# Side-chain replacements in a minibinder for a Paenibacillus amidase domain-containing protein

The target was an amidase domain-containing protein from Paenibacillus.

Target sequence: MELRLEDTRNLRSKAWPNSGVGDRAYLKSLKEAALKGALPGRTDVKIGMTLQNAQKKLGKPTSRSNEEWGAFYYYSKFGVGFDSYMHELTNKSRIAVFDLYNEKQNLSPWNVKIWMGKPSSEYYNEVVGGYEMVYELGNHAIVFNYEEEEDLIDFTSIY

Starting binder sequence: MLEEIAERVAKFLSKKYNSEALPVYRKVRGRNVVMIFVKGKKFIVLEDAVYYEPHKLPPEDFE

The two are predicted to dock like this:
């Protein structure tokens, strides 16, 4: 059986394959941050924080979404989504989601479940065209997204 | 309009869970969606339905 194509698909995230050595520590940090509603590594930035306060702590984004649907600020290692459209974004708009970029890890749904346990739900969502693996964590959630059954996680969000 | 529906749903959920429910407007794999999270629970809002998977919520709750 030729497994090389599946390994190269794992490299589509621009990360080299790894043995999962870093996955436990990474997932632990995500879980701890999500329980607080916080951006991993920045406990002073949280879901529900206003745009005004968030920008004081994070500075200007590298870029902003220019889509009609949603309002996101993009930074080098993460994105911040607000509870408004871009054309209705104000200083009082509130952080509603963090998107996490995992450039250095090949994270599989199987490894997530090893370290995080059974998800609260995992199913193909036809609305979004992909699989969503949801962990309910206190007043917040982590969602791991992947497109096809054998794919790696393509992005992770904290809500 | 989907955003108006999402605002009504967010208000309903905020009252139901006695906690702030924030709508998230985002595009996923080229598709427009609205997700609402409250108390770690994920709700998906469409023009004609609200889902708390696997359950479709009664439409009268959001009128």

All structures and outcomes described here were predicted by computation, and none was checked by experiment.

## The second strand and its surroundings

The first candidate had serine in place of Asn32 and phenylalanine in place of Met35, both in the binder's second strand. For binding the target, the pair was predicted to be neutral. Serine gave up the contact with target Trp69, while phenylalanine settled against target Val128, which methionine had only grazed. Loss and gain may have offset each other. The starting design remained the current lead.

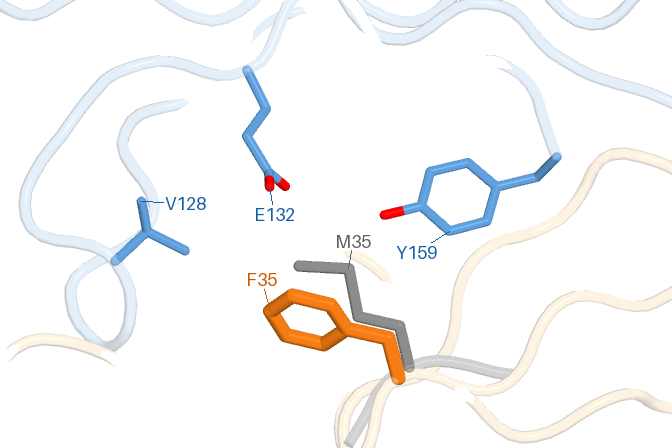
Phenylalanine in place of Met35 near target Val128, Glu132 and Tyr159, with the old side chain gray, the new one orange and target residues blue. Throughout, dashed lines are the polar contacts of just the one model drawn; only those that persist from model to model count as bonds in the text.

With glutamate in place of Lys39, in the loop after that strand, the modelled interface was plausibly less stable. Lysine had hydrogen-bonded to target Asn139, whereas glutamate only brushed it, and binder Arg29 lost its salt bridge to target Asp154. Either loss may have contributed, and lysine was kept.

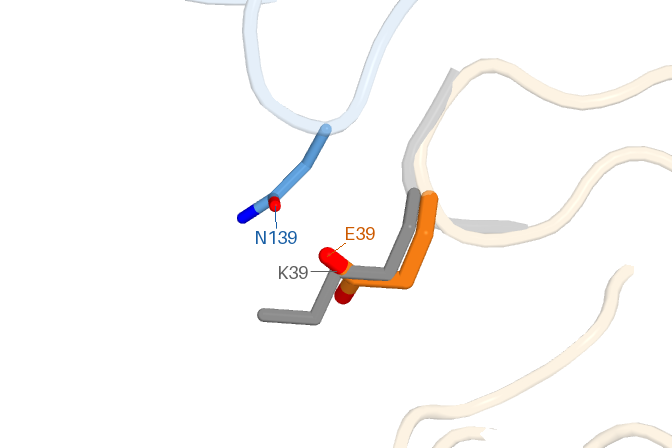
Glutamate in place of Lys39, beside target Asn139.

Introducing glycine in place of Val34 in the second strand and phenylalanine in place of Tyr52 in the fourth greatly decreased predicted affinity, leaving no reliable binding arrangement. Valine had rested on target Trp69, while tyrosine had scarcely reached target Glu136. Glycine removes a nonpolar side chain and tends to destabilize strands, making it the likelier cause, though it was not tested alone.

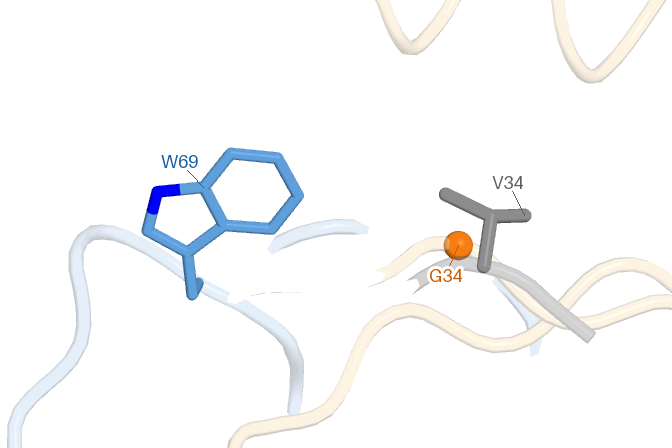
Glycine in place of Val34, beside target Trp69.

The candidate with serine in place of Val33, set against the current lead, was a weaker binder in the prediction. This second-strand position kept its backbone hydrogen bond to target Trp69 but lost contact with target Val127 and Val128. A small polar side chain apparently could not cover that nonpolar patch as valine had.

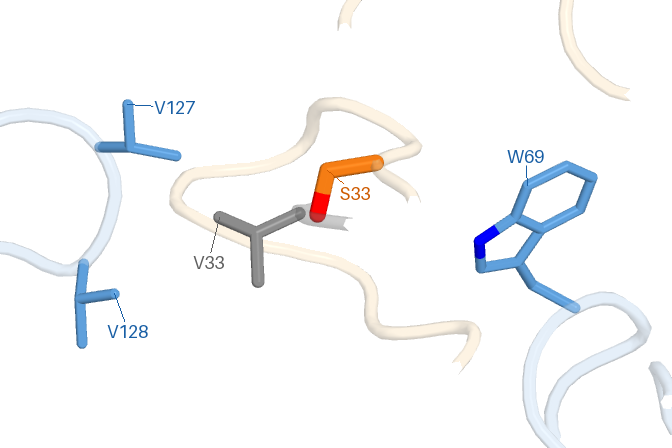
Serine in place of Val33, with target Trp69, Val127 and Val128.

As far as predicted binding went, asparagine in place of Phe37 in the second strand, with arginine in place of Lys41 in the third, was neutral. Phenylalanine had lain against target Ala141, Val143 and Tyr159. Asparagine still touched Tyr159 and hydrogen-bonded to the target backbone there and at Asn139, while arginine lost the salt bridge to target Glu136. The new bonds, and added packing by binder Met35 and Lys42, may have made up for the losses. Neither replacement was kept.

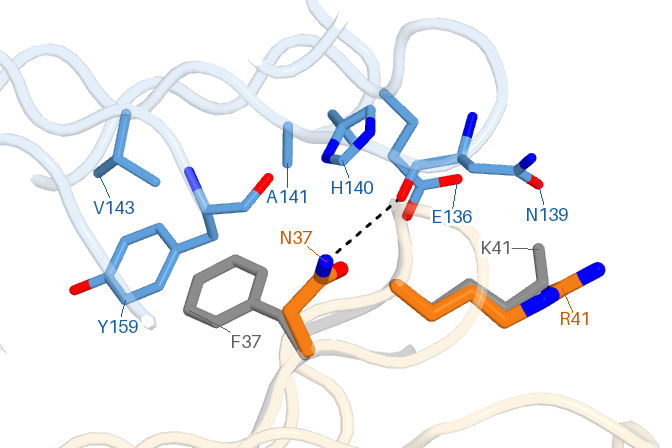
Asparagine in place of Phe37 and arginine in place of Lys41, with target Glu136, Asn139, Ala141, Val143 and Tyr159.

With alanine in place of Val28 in the first strand and arginine in place of Val33, the computed interface was plausibly less stable than the current lead's. Alanine still reached target Val128 but fell short of Phe155. Arginine touched target Val127 but lost Val128 and the backbone bond to Trp69. Poorer nonpolar coverage was a possible explanation at either position.

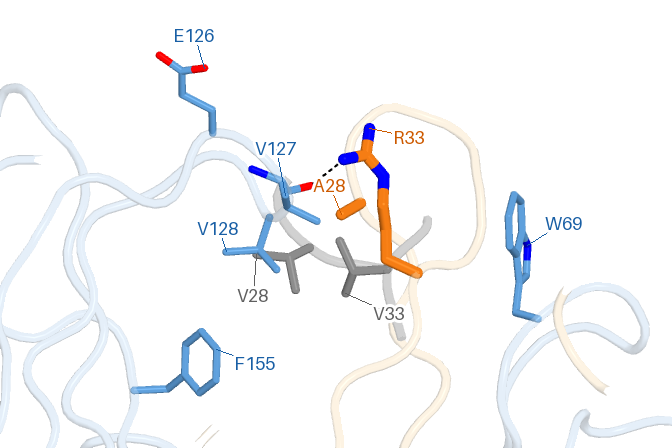
Alanine in place of Val28 and arginine in place of Val33, with target Trp69, Val127, Val128 and Phe155.

## The third strand, the loop after the fourth, and the first helix

Introducing aspartate in place of Ile44, in the third strand, increased predicted affinity. Isoleucine had only skimmed target Tyr123, Asn125 and Val127, whereas aspartate hydrogen-bonded to Tyr123 and Asn125. Giving these polar residues a partner seemed to outweigh the nearby negative charge of target Glu132. This candidate became the current lead.

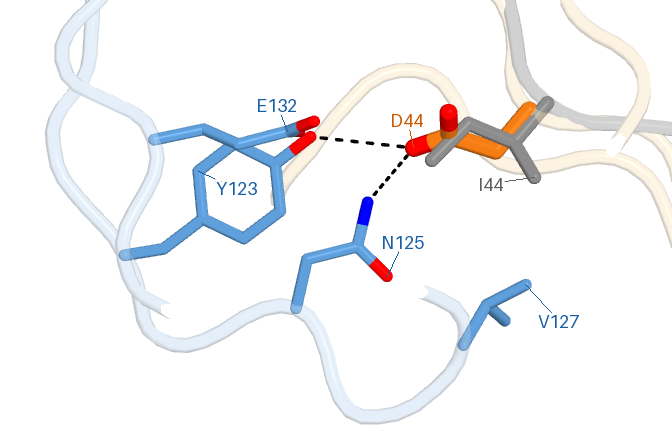
Aspartate in place of Ile44, with target Tyr123, Asn125, Val127 and Glu132.

The candidate with methionine in place of Lys42 in the third strand and arginine in place of Glu53 in the loop was predicted to bind more weakly than the current lead. Methionine touched target Glu132 but could not reproduce lysine's salt bridge to it, and the hydrogen bond to target Tyr123 also went. Arginine lay against that tyrosine as glutamate had. The contacts pointed toward the loss of lysine, without clearing arginine.

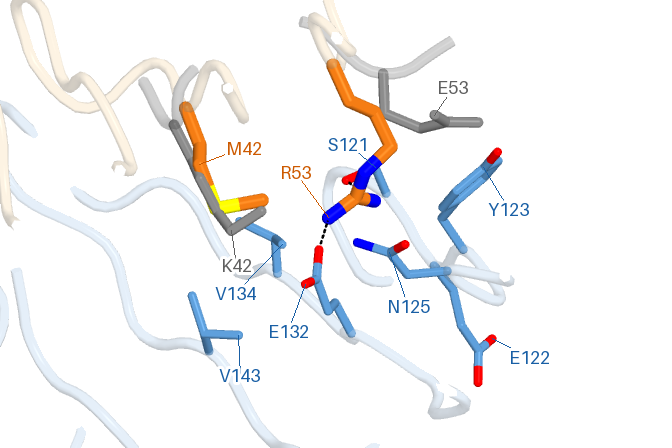
Methionine in place of Lys42 and arginine in place of Glu53, with target Ser121, Tyr123, Asn125 and Glu132.

For target binding, tryptophan in place of Glu53 was computed to be neutral. The large ring extended the contact from target Tyr123 to Asn125 and Val127, but binder Asp44 lost its hydrogen bond to target Tyr123. The wider contact may simply have been traded for a polar bond, and glutamate stayed.

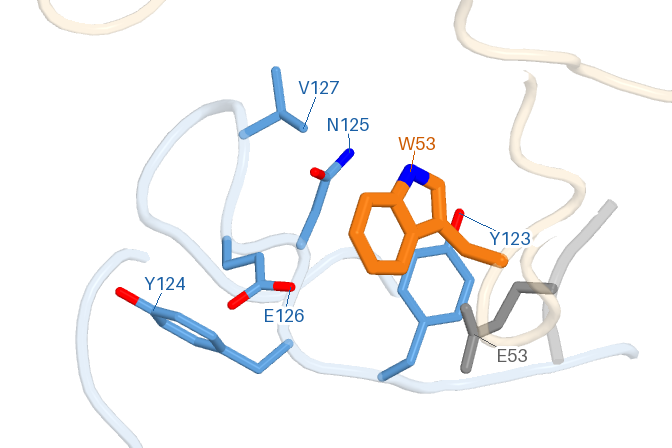
Tryptophan in place of Glu53, along target Tyr123 to Val127.

With arginine in place of Glu3 in the first helix and aspartate in place of Pro54 in the loop, the modelled interface was plausibly more stable. Glutamate had sat near the like charge of target Glu88, and arginine turned that into a salt bridge while still touching target Tyr85. Aspartate met target Tyr123, where proline had made no lasting contact. Either could have supplied the gain, and both joined Asp44 in the current lead.

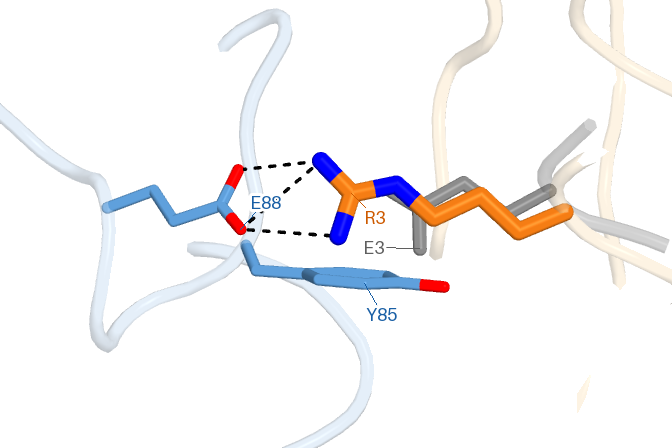
Arginine in place of Glu3, with target Tyr85 and Glu88.

Introducing glutamine in place of Leu2 in the helix, together with arginine in place of Glu53, sharply decreased expected affinity. Leucine had leaned on target Trp69, and glutamate in the current lead had hydrogen-bonded to target Ser121. The candidate could not be placed reliably, so its new contacts were unknown. Losing a nonpolar partner for the tryptophan was a plausible cause, although Arg53 had also appeared in an earlier setback.

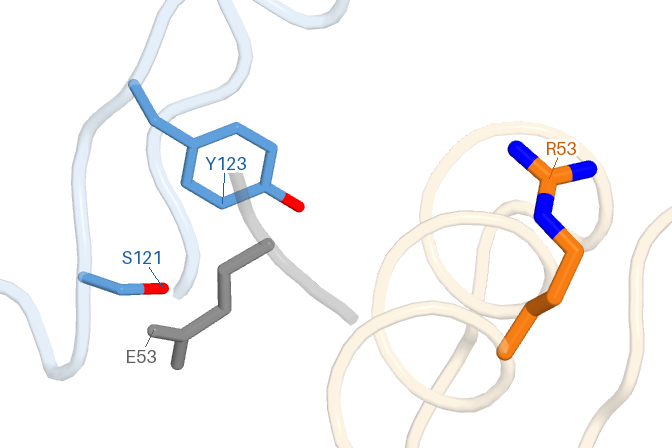
Arginine in place of Glu53, overlaid on the earlier design's pose, with target Ser121 and Tyr123.

The candidate with glycine in place of Glu53, set against the current lead, was an equivalent binder in the model. It gave up the hydrogen bond to target Ser121 and most contact with Tyr123, but also removed a negative charge near target Glu136. Together with the tryptophan result, this suggested that glutamate contributed little on balance. The current lead was unchanged.

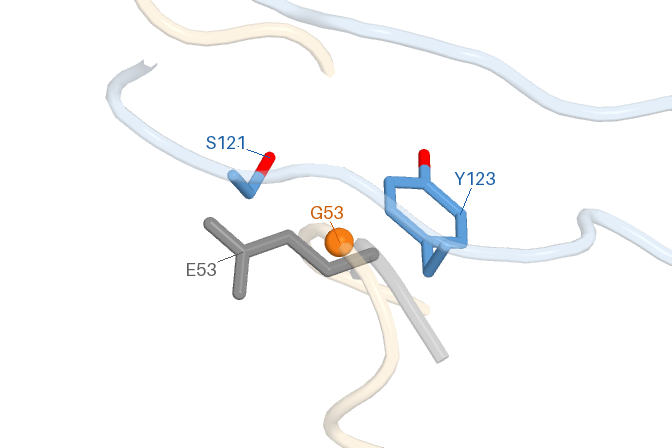
Glycine in place of Glu53, with target Ser121 and Tyr123.

## Along the first and second strands

As far as predicted binding went, threonine in place of Arg31, early in the second strand, was neutral. Arginine's hydrogen bonds to the backbone of target Glu126 and Val127 disappeared, while contact with target Val128 survived. Those bonds therefore seemed dispensable, though threonine was not carried forward.

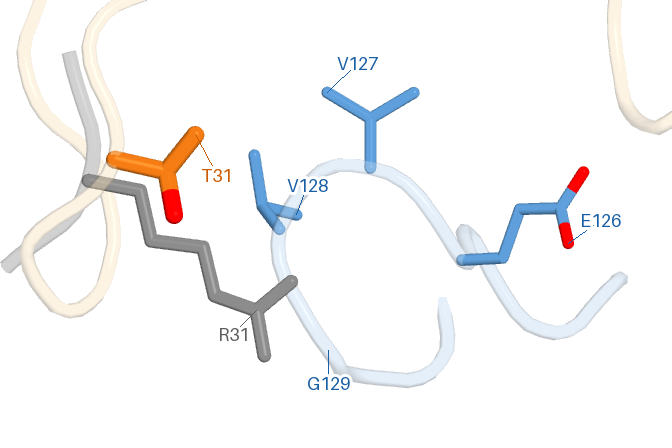
Threonine in place of Arg31, beside target Glu126 to Gly129.

With aspartate in place of Phe37, the computed interface was plausibly far less stable, and no dependable complex emerged. In the current lead, the ring had covered target Asn139, His140, Ala141 and Tyr159. Since similarly sized asparagine had been tolerated in an earlier paired replacement, burying a negative charge seemed a likelier problem than losing the ring.

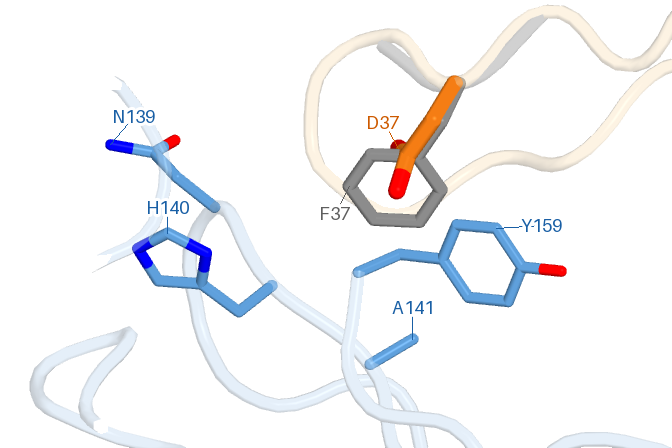
Aspartate in place of Phe37, overlaid on the earlier design's pose, with target Asn139, His140, Ala141 and Tyr159.

Introducing tyrosine in place of Phe37 increased predicted affinity. The ring kept target Tyr159 but exchanged its other partners for target Ala96 and Val97. Binder Lys39 now touched target Asn139, and binder Gly40 regained a backbone hydrogen bond to it, although the salt bridge from binder Lys27 to target Glu67 was lost. The uncharged ring may have seated the strand and loop better, as no hydrogen bond from its hydroxyl to the target appeared. This candidate became the current lead.

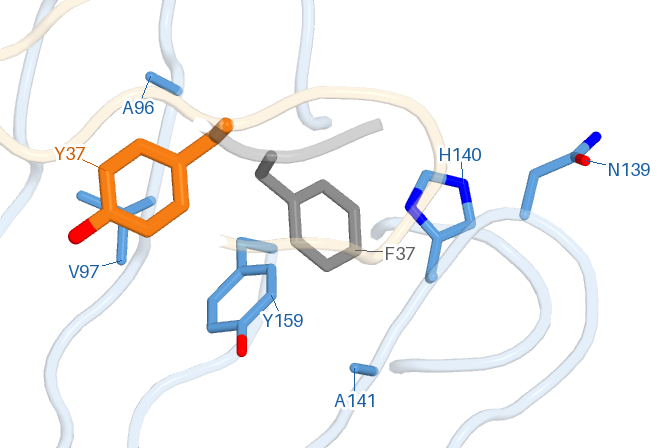
Tyrosine in place of Phe37, with target Ala96, Val97, Asn139, His140, Ala141 and Tyr159.

The candidate with asparagine in place of Arg26 in the first strand and glutamate in place of Val33 was predicted to be a far weaker binder than the current lead, with no trustworthy placement. Arginine had lain against target Phe72 and formed a salt bridge with target Asp99, while valine had touched target Val127. Removing a charge pair and putting an acid beside a nonpolar patch could each have done harm.

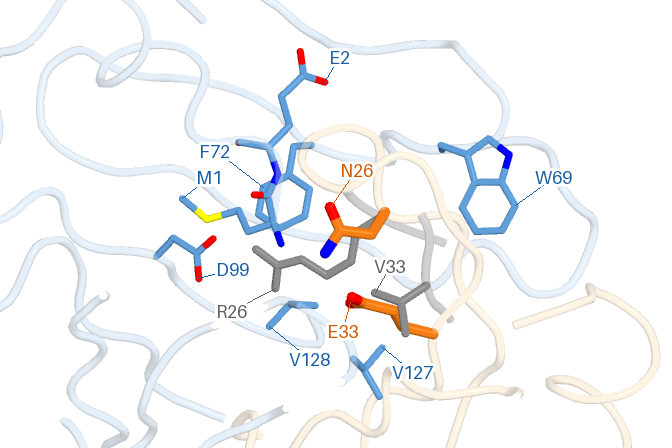
Asparagine in place of Arg26 and glutamate in place of Val33, overlaid on the earlier design's pose, with target Phe72, Asp99, Val127 and Val128.

## Around target Glu88, Trp69 and Tyr123

For binding the target, lysine in place of Arg3 in the helix was predicted to be neutral. In the current lead, arginine no longer paired with target Glu88 and only grazed Tyr85. Lysine restored that salt bridge, and binder Lys27 regained its own with target Glu67. The contacts did not explain the lack of benefit, and arginine stayed.

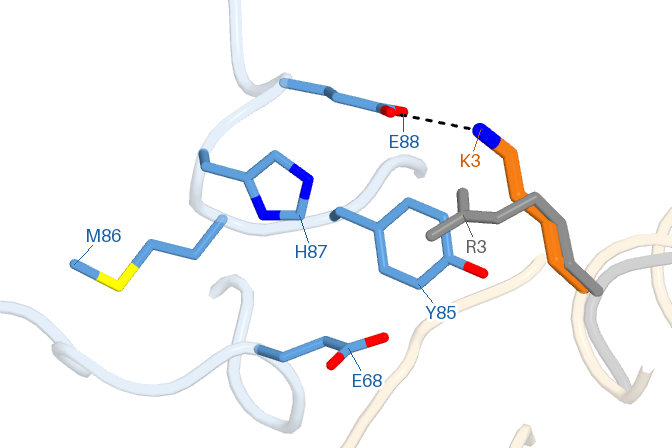
Lysine in place of Arg3, with target Glu68 and Tyr85 to Glu88.

With valine in place of Leu2 and tyrosine in place of Asn32, the modelled interface was plausibly much less stable, and the binder's position became uncertain. Both original residues had touched target Trp69. The shorter valine may have fallen short of the ring, or the bulky tyrosine may have crowded it. Neither was kept.

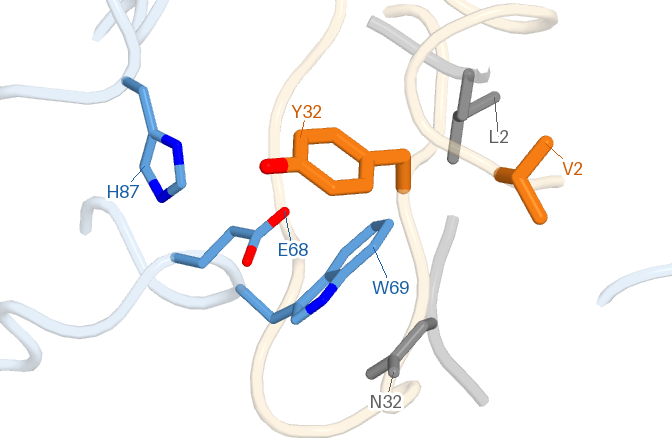
Valine in place of Leu2 and tyrosine in place of Asn32, overlaid on the earlier design's pose, with target Glu68, Trp69 and His87.

Introducing leucine in place of Asp54 greatly decreased predicted affinity. This loop position switched from target Tyr123 to Val127, and binder Lys41 lost its salt bridge to target Glu136. Leucine may have drawn the loop toward a nonpolar partner at the expense of the wider fit, though the contacts only partly explained so large a drop.

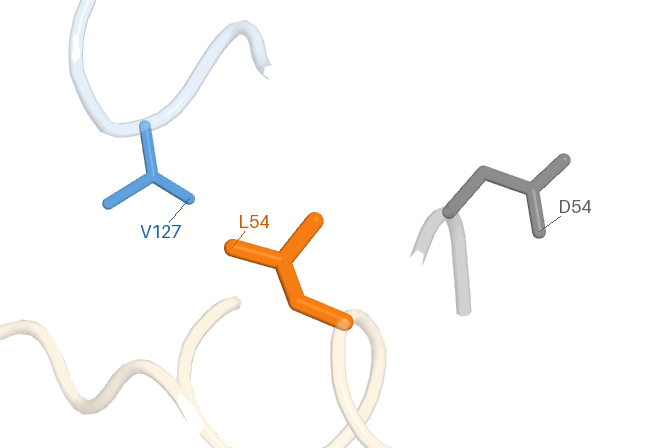
Leucine in place of Asp54 near target Val127, with the old binder overlaid on the new pose.

## The whole interface

The best design carried arginine in place of Glu3, tyrosine in place of Phe37, aspartate in place of Ile44 and aspartate in place of Pro54. It was predicted to bind far better than the starting design, with a confidently modelled interface.

Final binder sequence: MLREIAERVAKFLSKKYNSEALPVYRKVRGRNVVMIYVKGKKFDVLEDAVYYEDHKLPPEDFE

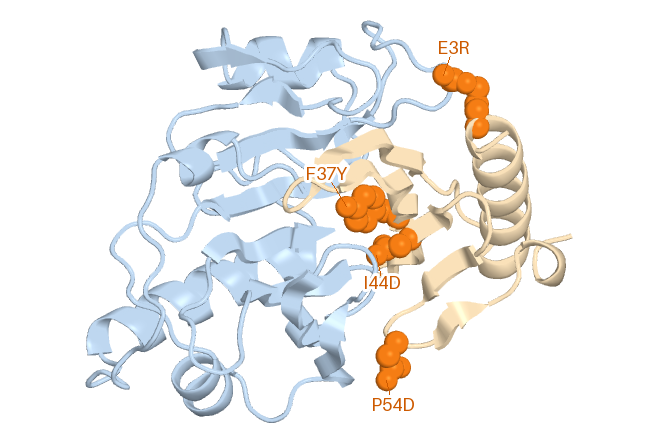
The final complex, with the target pale blue, the binder pale orange and side chains that differ from the start as orange spheres.

The predictions favored nonpolar cover for target Trp69, supplied by binder Leu2, Tyr25 and Val34, and for target Val127 and Val128, supplied by binder Val28, Val33 and Leu46. Of these, only Val33 was replaced alone. They also favored keeping binder Lys39 beside target Asn139 and, on evidence from paired replacements, positive charges at binder positions 26 and 42, facing target Asp99 and Glu132.

The clearest predicted gains came from an uncharged aromatic, tyrosine, at binder position 37 beside target Tyr159, and a hydrogen-bond acceptor, aspartate, at position 44 beside target Asn125. Aspartate was favored at binder position 54, and arginine or lysine served equally at position 3. Binder position 31 tolerated threonine, and 53 tolerated glycine or tryptophan.

The predictions argued against an acid at binder position 37 or 39, a polar side chain at 33 and leucine at 54. Less certainly, they disfavored glycine at 34, bulk at 32, arginine at 53 and a shorter or polar residue at 2.